Mutating a Helical Minibinder Against an FCP1 Homology Domain

The target was an FCP1 homology domain-containing protein from Candidatus Roizmanbacteria.

Target sequence: MKRRPIRVGFDLDGVILYNPARLARRPIRTFKHFFFPRIESRFHIPHRTWEKVLWHLFHLSSFRISPGFWLIKGLSDVGLIEPYVITARYSFLRQDYHRWIRRLHISEDFHGHFMNEKDEQPHEFKERMIKELKLDIFVEDNLDIVRHLRKTTPSHIVWVYNLFDFFVHDDHRYPDLKKAVEYISRYAKTHR

Starting binder sequence: MSFKEEIFEDEAKEFAEFFKILLKIAENGDDDDDGETKEEARDLLIIAFLFFLDFLEFFKKNER

Modelled complex:
């Protein structure tokens, strides 16, 4: 007999939407390092028009939907999970965010969806949302954010790694959303 | 229209819109123009074109 659904948050970019051709993350990191000095625990928030265009283009480059996305509704329908979408996309990306929410029927099929409306630091926004929603599991692709959330939240943080980070060891890492969702299904059946 | 065709048309429109914006900045600058903005827009046109080629290749393969 099930007790209650496991509350699971999913990042949008790099988790539900992805680019396997190494374009979405590595070019942004390299470009940001060259033009914006690294600041630990801080992420760059674009404010100039050309920076915002760059962010739009990087998000447009992530137009592939992970096959694992389509499994989430089934788990929700049978009462194993309550799924949420939580994205740190900045407010100027709101229109593109809402297009994806509509295309993927997330308002209908997920328990909630939340965007970074106040342009908070991505790791701080996600930490706050995990705590406010009392998420049992959060699925993230950014290793720096994964490490931060593991230190600062009680949530079980599941890492979906990309081609450039596949050699980084972690006990709860998966190569794609499908493998992560399969793990979450097993977790929900045994930890409820 | 199929789910993939809707994504293709919506995303293609967005690429076109950002190409137009980058071309305008490359010619005239933007709100914060200091000359470097024009050069940055030209560099971004190259990046945008590479992303667009990946986009076209993906949808071309999946329409067959």
């Amino acid at each position: 007999m099930k007790r209650r659904p496991i509350r699971v948050g999913f990042d949008l970019d790099g988790v539900i939407l992805y680019n396997p051709a190494r374009l979405a993350r590595r070019p942004i990191r390299t470009f940001k390092h060259f033009f914006f000095p690294r600041i630990e625990s801080r992420f760059h928030i674009p404010h100039r028009t050309w920076e915002k265009v760059l962010w739009h283009l990087f998000h447009l480059s992530s137009f592939r939907i992970s096959p694992g996305f389509w499994l989430i509704k089934g788990l929700s329908d049978v009462g194993l999970i309550e799924p949420y979408v939580i994205t740190a996309r900045y407010s100027f990306l709101r229109q593109d965010y809402h297009r994806w929410i509509r295309r993927l029927h997330i308002s209908e099929d997920f328990h909630g969806h939340f965007m970074n409306e106040k342009d908070e630091q991505p790791h701080e926004f996600k930490e706050r949302m995990i705590k406010e929603l009392k998420l049992d599991i959060f699925v993230e692709d950014n290793l720096d954010i994964v490490r931060h959330l593991r230190k600062t939240t009680p949530s079980h943080i599941v890492w979906v790694y990309n081609l450039f980070d596949f050699f980084v060891h972690d006990d709860h890492r998966y190569p794609d959303l499908k493998k992560a969702v399969e793990y979450i299904s097993r977790y929900a059946k045994t930890h409820r | 229209m199929s789910f993939k065709e809707e994504i293709f048309e919506d995303e293609a429109k967005e690429f076109a819109e950002f190409f137009k914006i980058l071309l305008k900045i490359a010619e005239n600058g933007d709100d914060d123009d200091d000359g470097e903005t024009k050069e940055e827009a030209r560099d971004l046109l190259i990046i945008a074109f590479l992303f667009f080629l990946d986009f076209l290749e993906f949808f071309k393969k999946n329409e067959r």

All structures and binding effects were predicted by computer, and none was measured.

With A to R at position 48 in place, the binder was predicted to fall far short of the parent sequence, meaning the best design so far. In the binder's second helix, A48 had rested against target L57. The mutant had no reliable pose, probably because a long, charged side chain could not fit that greasy spot.

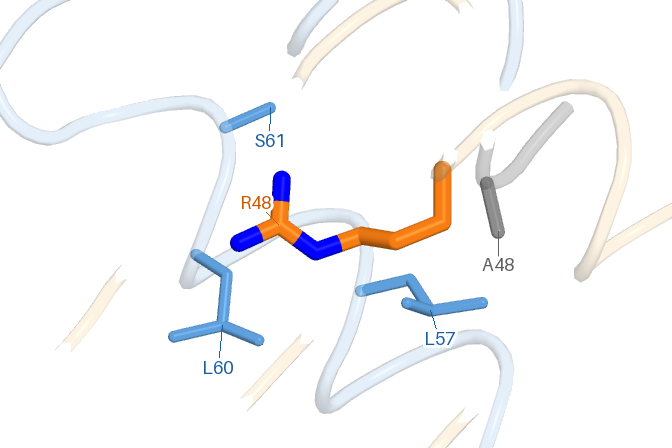
A to R at position 48, overlaid on the parent's pose near target L57, L60 and S61, with the old side chain gray, the new one orange and target residues blue. Dashes in these pictures mark polar contacts in a single prediction; some don't hold up in repeat predictions, and the text doesn't count them.

Where E to R at position 11, L to M at 22, D to E at 32 and F to Y at 55 were combined, predicted affinity dropped sharply. In the first helix, E11 had formed a salt bridge with target R103 and L22 had touched target V53. Loop residue D32 had grazed target R48, and second-helix F55 had met target F63. No convincing complex emerged, and no single mutation could be blamed.

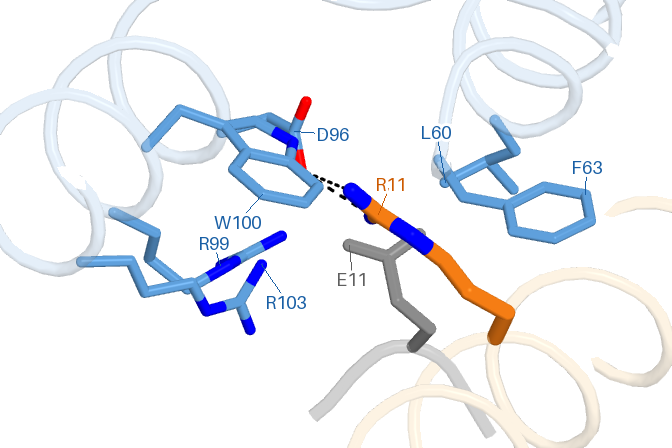
E to R at position 11, with target D96, R99, W100 and R103.

Changing D to L at position 54 greatly lowered predicted affinity. This second-helix aspartate had paired with target R64, a charge interaction that leucine cannot make. Its loss may explain why the mutant could not be placed reliably.

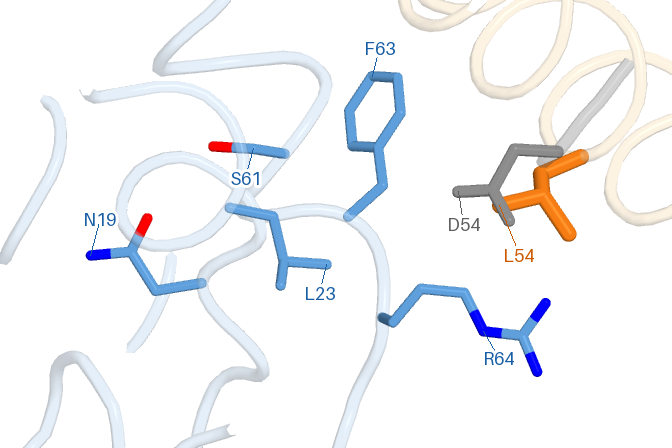
D to L at position 54, with target S61, F63 and R64.

Predicted engagement of the target intensified with E to D at position 14 and F to L at 18, both in the first helix. D14 kept the contact with target L60 and the salt bridge to R99, although it lay near the like-charged D96. L18 still touched target V53 and H56 but exchanged L60 for L57, which binder F15 now reached too. Smaller side chains may have let the helix settle better. Both mutations were carried forward.

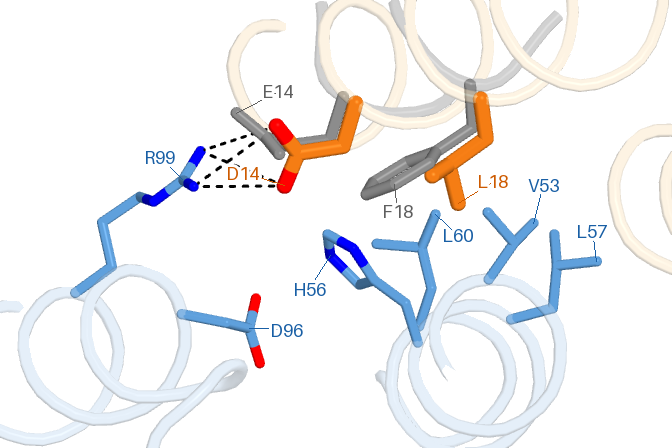
E to D at position 14 and F to L at 18, with target V53, H56, L57, L60, D96 and R99.

Judged against the parent sequence, the mutant with E to R at position 11 and F to M at 58 had a far looser predicted hold. It lacked a dependable pose, giving up E11's bridge to target R103 and second-helix F58's packing against target F63 and R64. Both mutants carrying R11 fared badly, perhaps through repulsion by nearby target arginines, but that mutation was never tested alone.

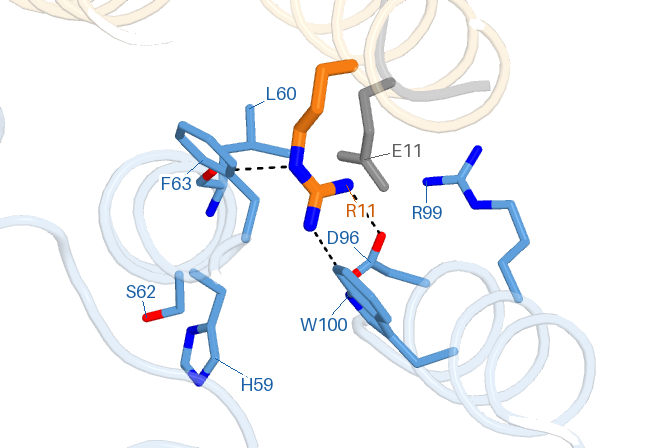
E to R at position 11, with target L60, D96, R99 and W100.

With F to G at position 15 and E to W at 57, the binder badly underperformed the parent sequence in the prediction and found no clear pose. F15 had covered target L57 and L60, whereas E57 had no lasting contact. Glycine removes the side chain and tends to destabilize helices, making it the likelier cause.

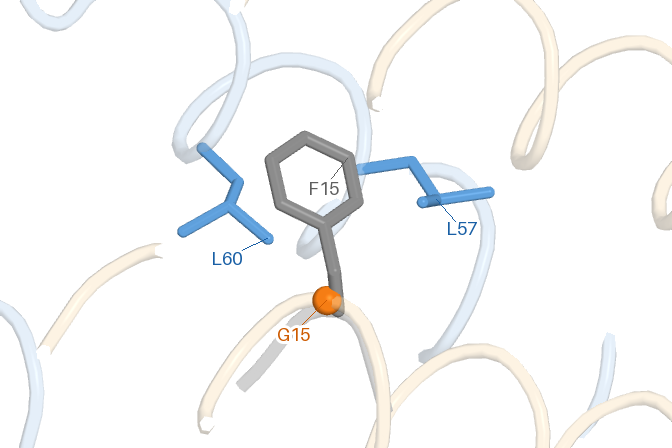
F to G at position 15, overlaid on the parent's pose beside target L57 and L60.

Where E to Q at position 11 and E to M at 40 were made, predicted affinity climbed. Neutral Q11 gave up the bridge to target R103 but escaped the like charge of D96, and it packed against target L60 while hydrogen bonding to its backbone. In the second helix, M40 offered target W50 a nonpolar partner in place of an acid. Binder D30 also gained a salt bridge to target R48. Both mutations were kept.

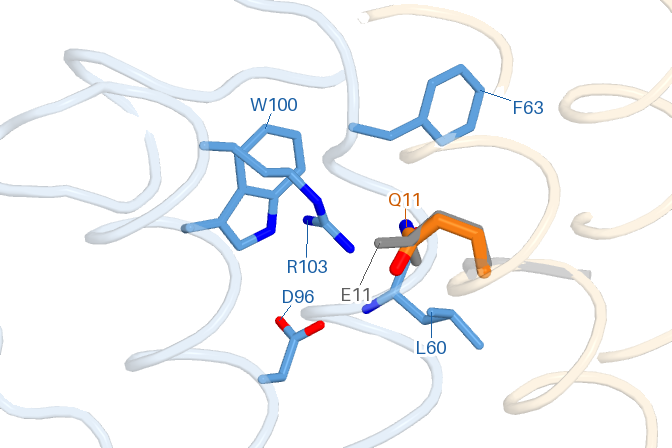
E to Q at position 11, with target L60, D96 and R103.

Changing I to M at position 25 and F to H at 59 left predicted affinity about the same. First-helix M25 reached target W50 as well as T49, but second-helix H59 let go of target F63, and Q11 lost its backbone hydrogen bond. Gains and losses may have cancelled, and the parent sequence stayed.

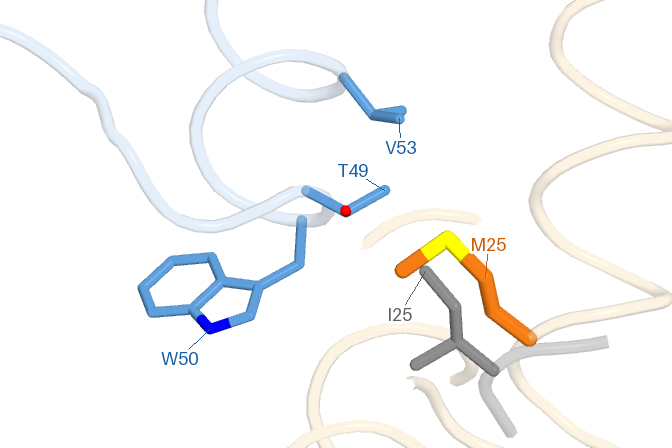
I to M at position 25, with target T49, W50 and V53.

Predicted engagement waned with D to Y at position 30, in the binder's loop. Tyrosine packed against and hydrogen bonded to target T49, but both D30 and binder D32 lost their salt bridges to target R48. Charge pairing appeared to be worth more here than the new contacts.

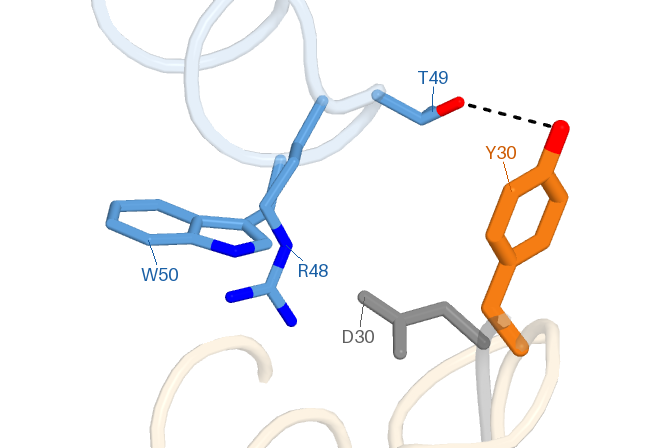
D to Y at position 30, with target R48, T49 and W50.

Relative to the parent sequence, L to I at position 44 gave a firmer predicted hold. This second-helix residue touched target W50 and L54 both before and after, while binder I21 gained contact with target V53. Branching closer to the backbone may have subtly improved the fit. I44 was retained.

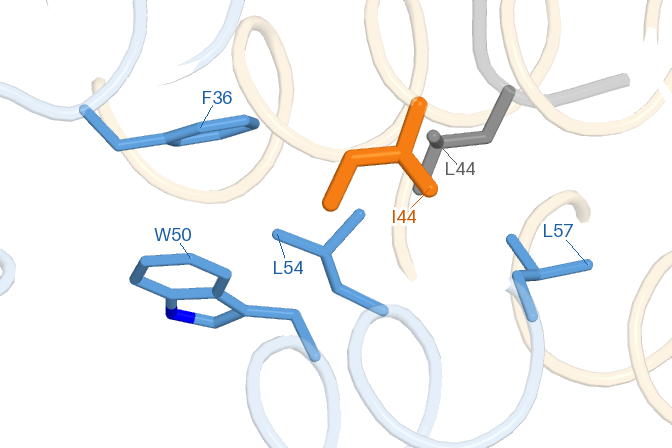
L to I at position 44, with target W50, L54 and L57.

With D to W at position 54, the binder was predicted to perform far below the parent sequence. Tryptophan reached target A21 but gave up the bridge to target R64, and binder I44 and F51 slipped off target L54 and L57, respectively. Together with the leucine mutant, this suggested that hydrophobic bulk could not substitute for the acid.

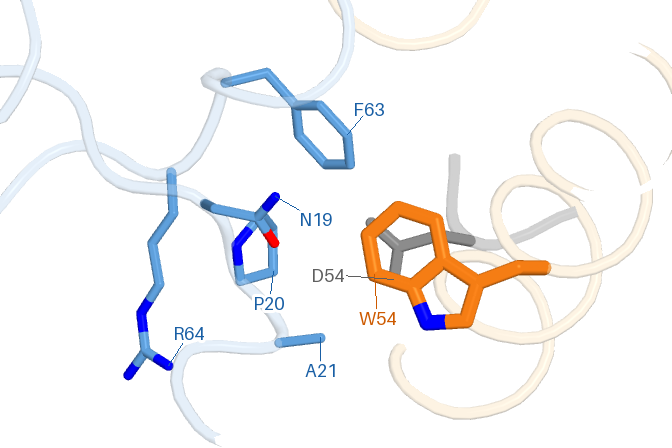
D to W at position 54, with target A21, F63 and R64.

Where T to S at position 37 was made, predicted affinity rose. Threonine, early in the second helix, had hydrogen bonded to target R48, whereas serine only brushed R48 and W50. Binder D10 also lost a salt bridge to target R102. The contacts did not explain the gain, but S37 was carried forward.

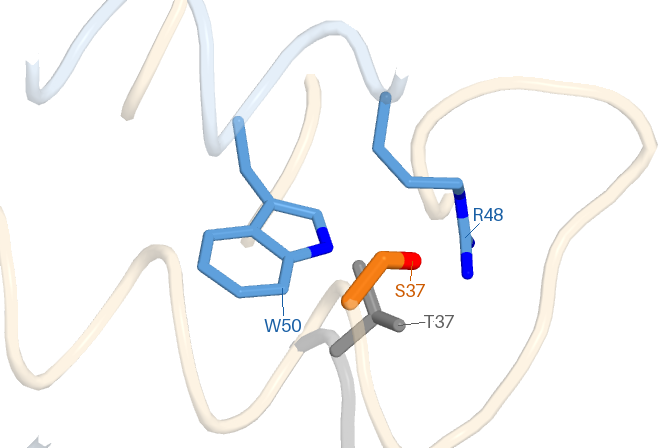
T to S at position 37, with target R48 and W50.

Changing D to S at position 14 and E to L at 57 had little effect on predicted affinity. S14 still touched target L60 but shed both the attraction to R99 and the repulsion from D96, possibly an even trade. Binder position 57 remained without a stable partner. Neither mutation was adopted.

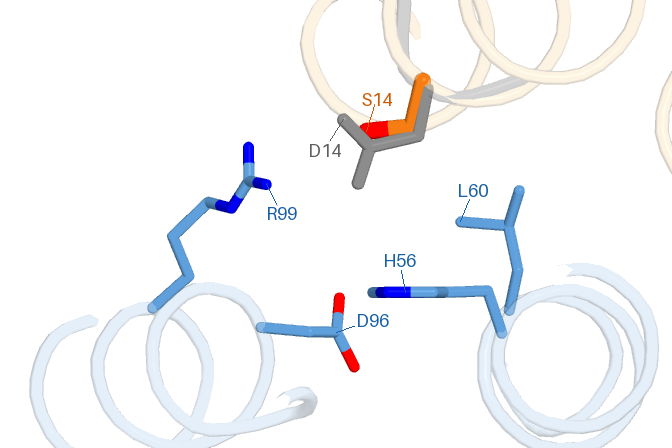
D to S at position 14, with target L60, D96 and R99.

Predicted engagement strengthened with F to L at position 3, D to Q at 14, E to R at 17 and F to W at 58. At the start of the first helix, L3 preserved the packing against target I65, W70 and R103. Q14 lay against target L60 and R99 with no charge to repel D96, and R17, previously out of contact, skimmed target H56. W58 presented a larger ring to target F63 and R64, although binder F59 lost touch with F63. The contributions could not be separated, and all four mutations were kept.

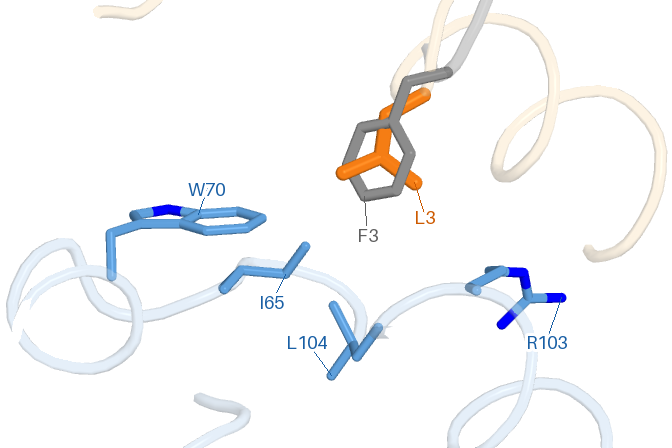
F to L at position 3, with target I65, W70 and R103.

Compared with the parent sequence, the mutant with F to L at position 15 and S to E at 37 had a looser predicted hold. L15 scarcely reached target L57 and L60, which the ring had covered. E37 settled against target W50, but binder D30 and D31 lost their bonds to target R48 and T49. Either mutation could have been responsible.

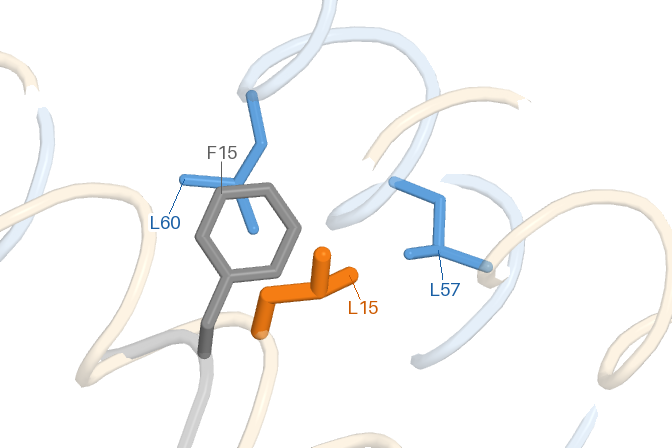
F to L at position 15, with target L57 and L60.

With L to E at position 3 and F to T at 15, the binder was predicted to trail the parent sequence by a wide margin. E3 made only glancing contact with target I65 and W70, as did T15 with target L60, and binder D54 lost its bridge to target R64. Polar side chains probably suited these hydrophobic patches poorly.

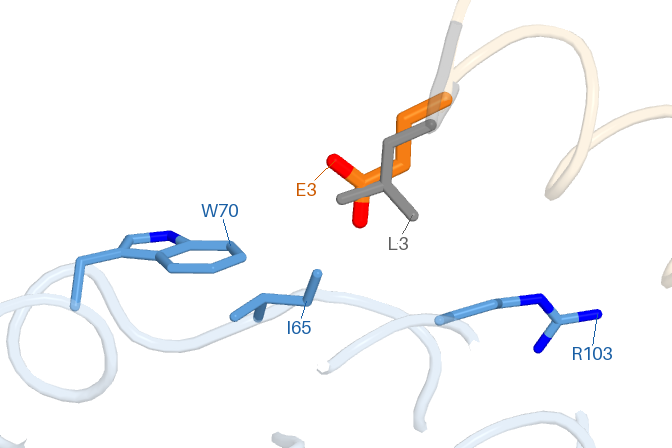
L to E at position 3, with target I65, W70 and R103.

Where L to K at position 3, D to N at 30, D to G at 34 and R to E at 64 were combined, predicted affinity fell steeply. K3 traded its packing for a hydrogen bond to the backbone of target R103. N30 and G34 lost their salt bridges to target R48, although binder D33 formed one. The binder's terminal residue 64 had no persistent contact in either form. Lost packing and a less acidic loop were both plausible causes.

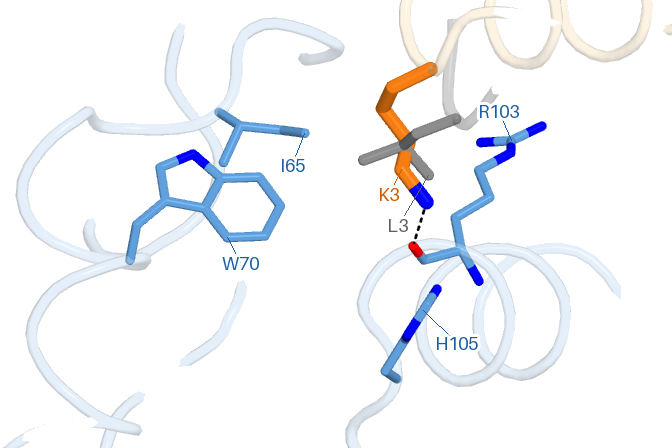
L to K at position 3, with target I65, W70 and R103.

The best design carried L3, Q11, Q14, R17, L18, S37, M40, I44 and W58. It had a confidently modelled interface and was predicted to bind far better than the starting sequence.

Best binder sequence: MSLKEEIFEDQAKQFARLFKILLKIAENGDDDDDGESKEMARDILIIAFLFFLDFLEWFKKNER

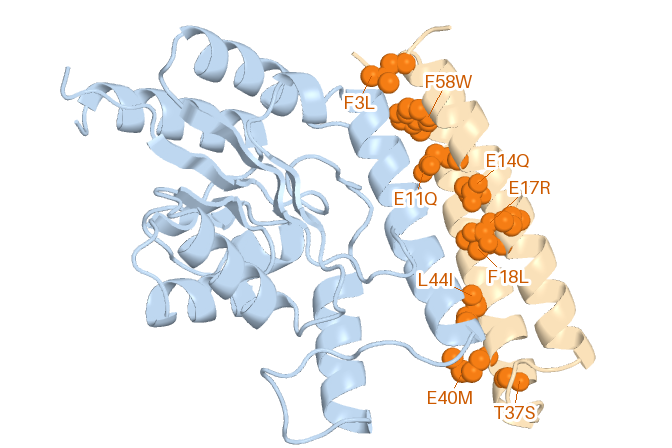
The final complex, with the target pale blue, the binder pale orange and side chains that differ from the start as orange spheres.

The predictions favored a hydrophobic face against the target helix running from W50 to L60, supplied by binder F15, L18, L22, I25, M40, I44, a small A48 and F51. Beyond it, they favored a nonpolar residue at binder position 3 against target I65 and W70, I7 against target W100, and aromatic rings at binder positions 55 and 58 against target F63. Acids suited the surrounding arginines: binder D54 for target R64, the aspartate-rich loop for target R48, and binder E6 and D10 for target R102, with D10 also pairing with R103. Near target D96, where charges were mixed, the best design used neutral glutamines at positions 11 and 14.

The predictions argued against arginine at binder position 48, hydrophobic replacements for D54 and tyrosine in place of D30. On the weaker evidence of combined mutations, they also disfavored arginine at position 11, a charge at position 3 and a smaller side chain in place of F15.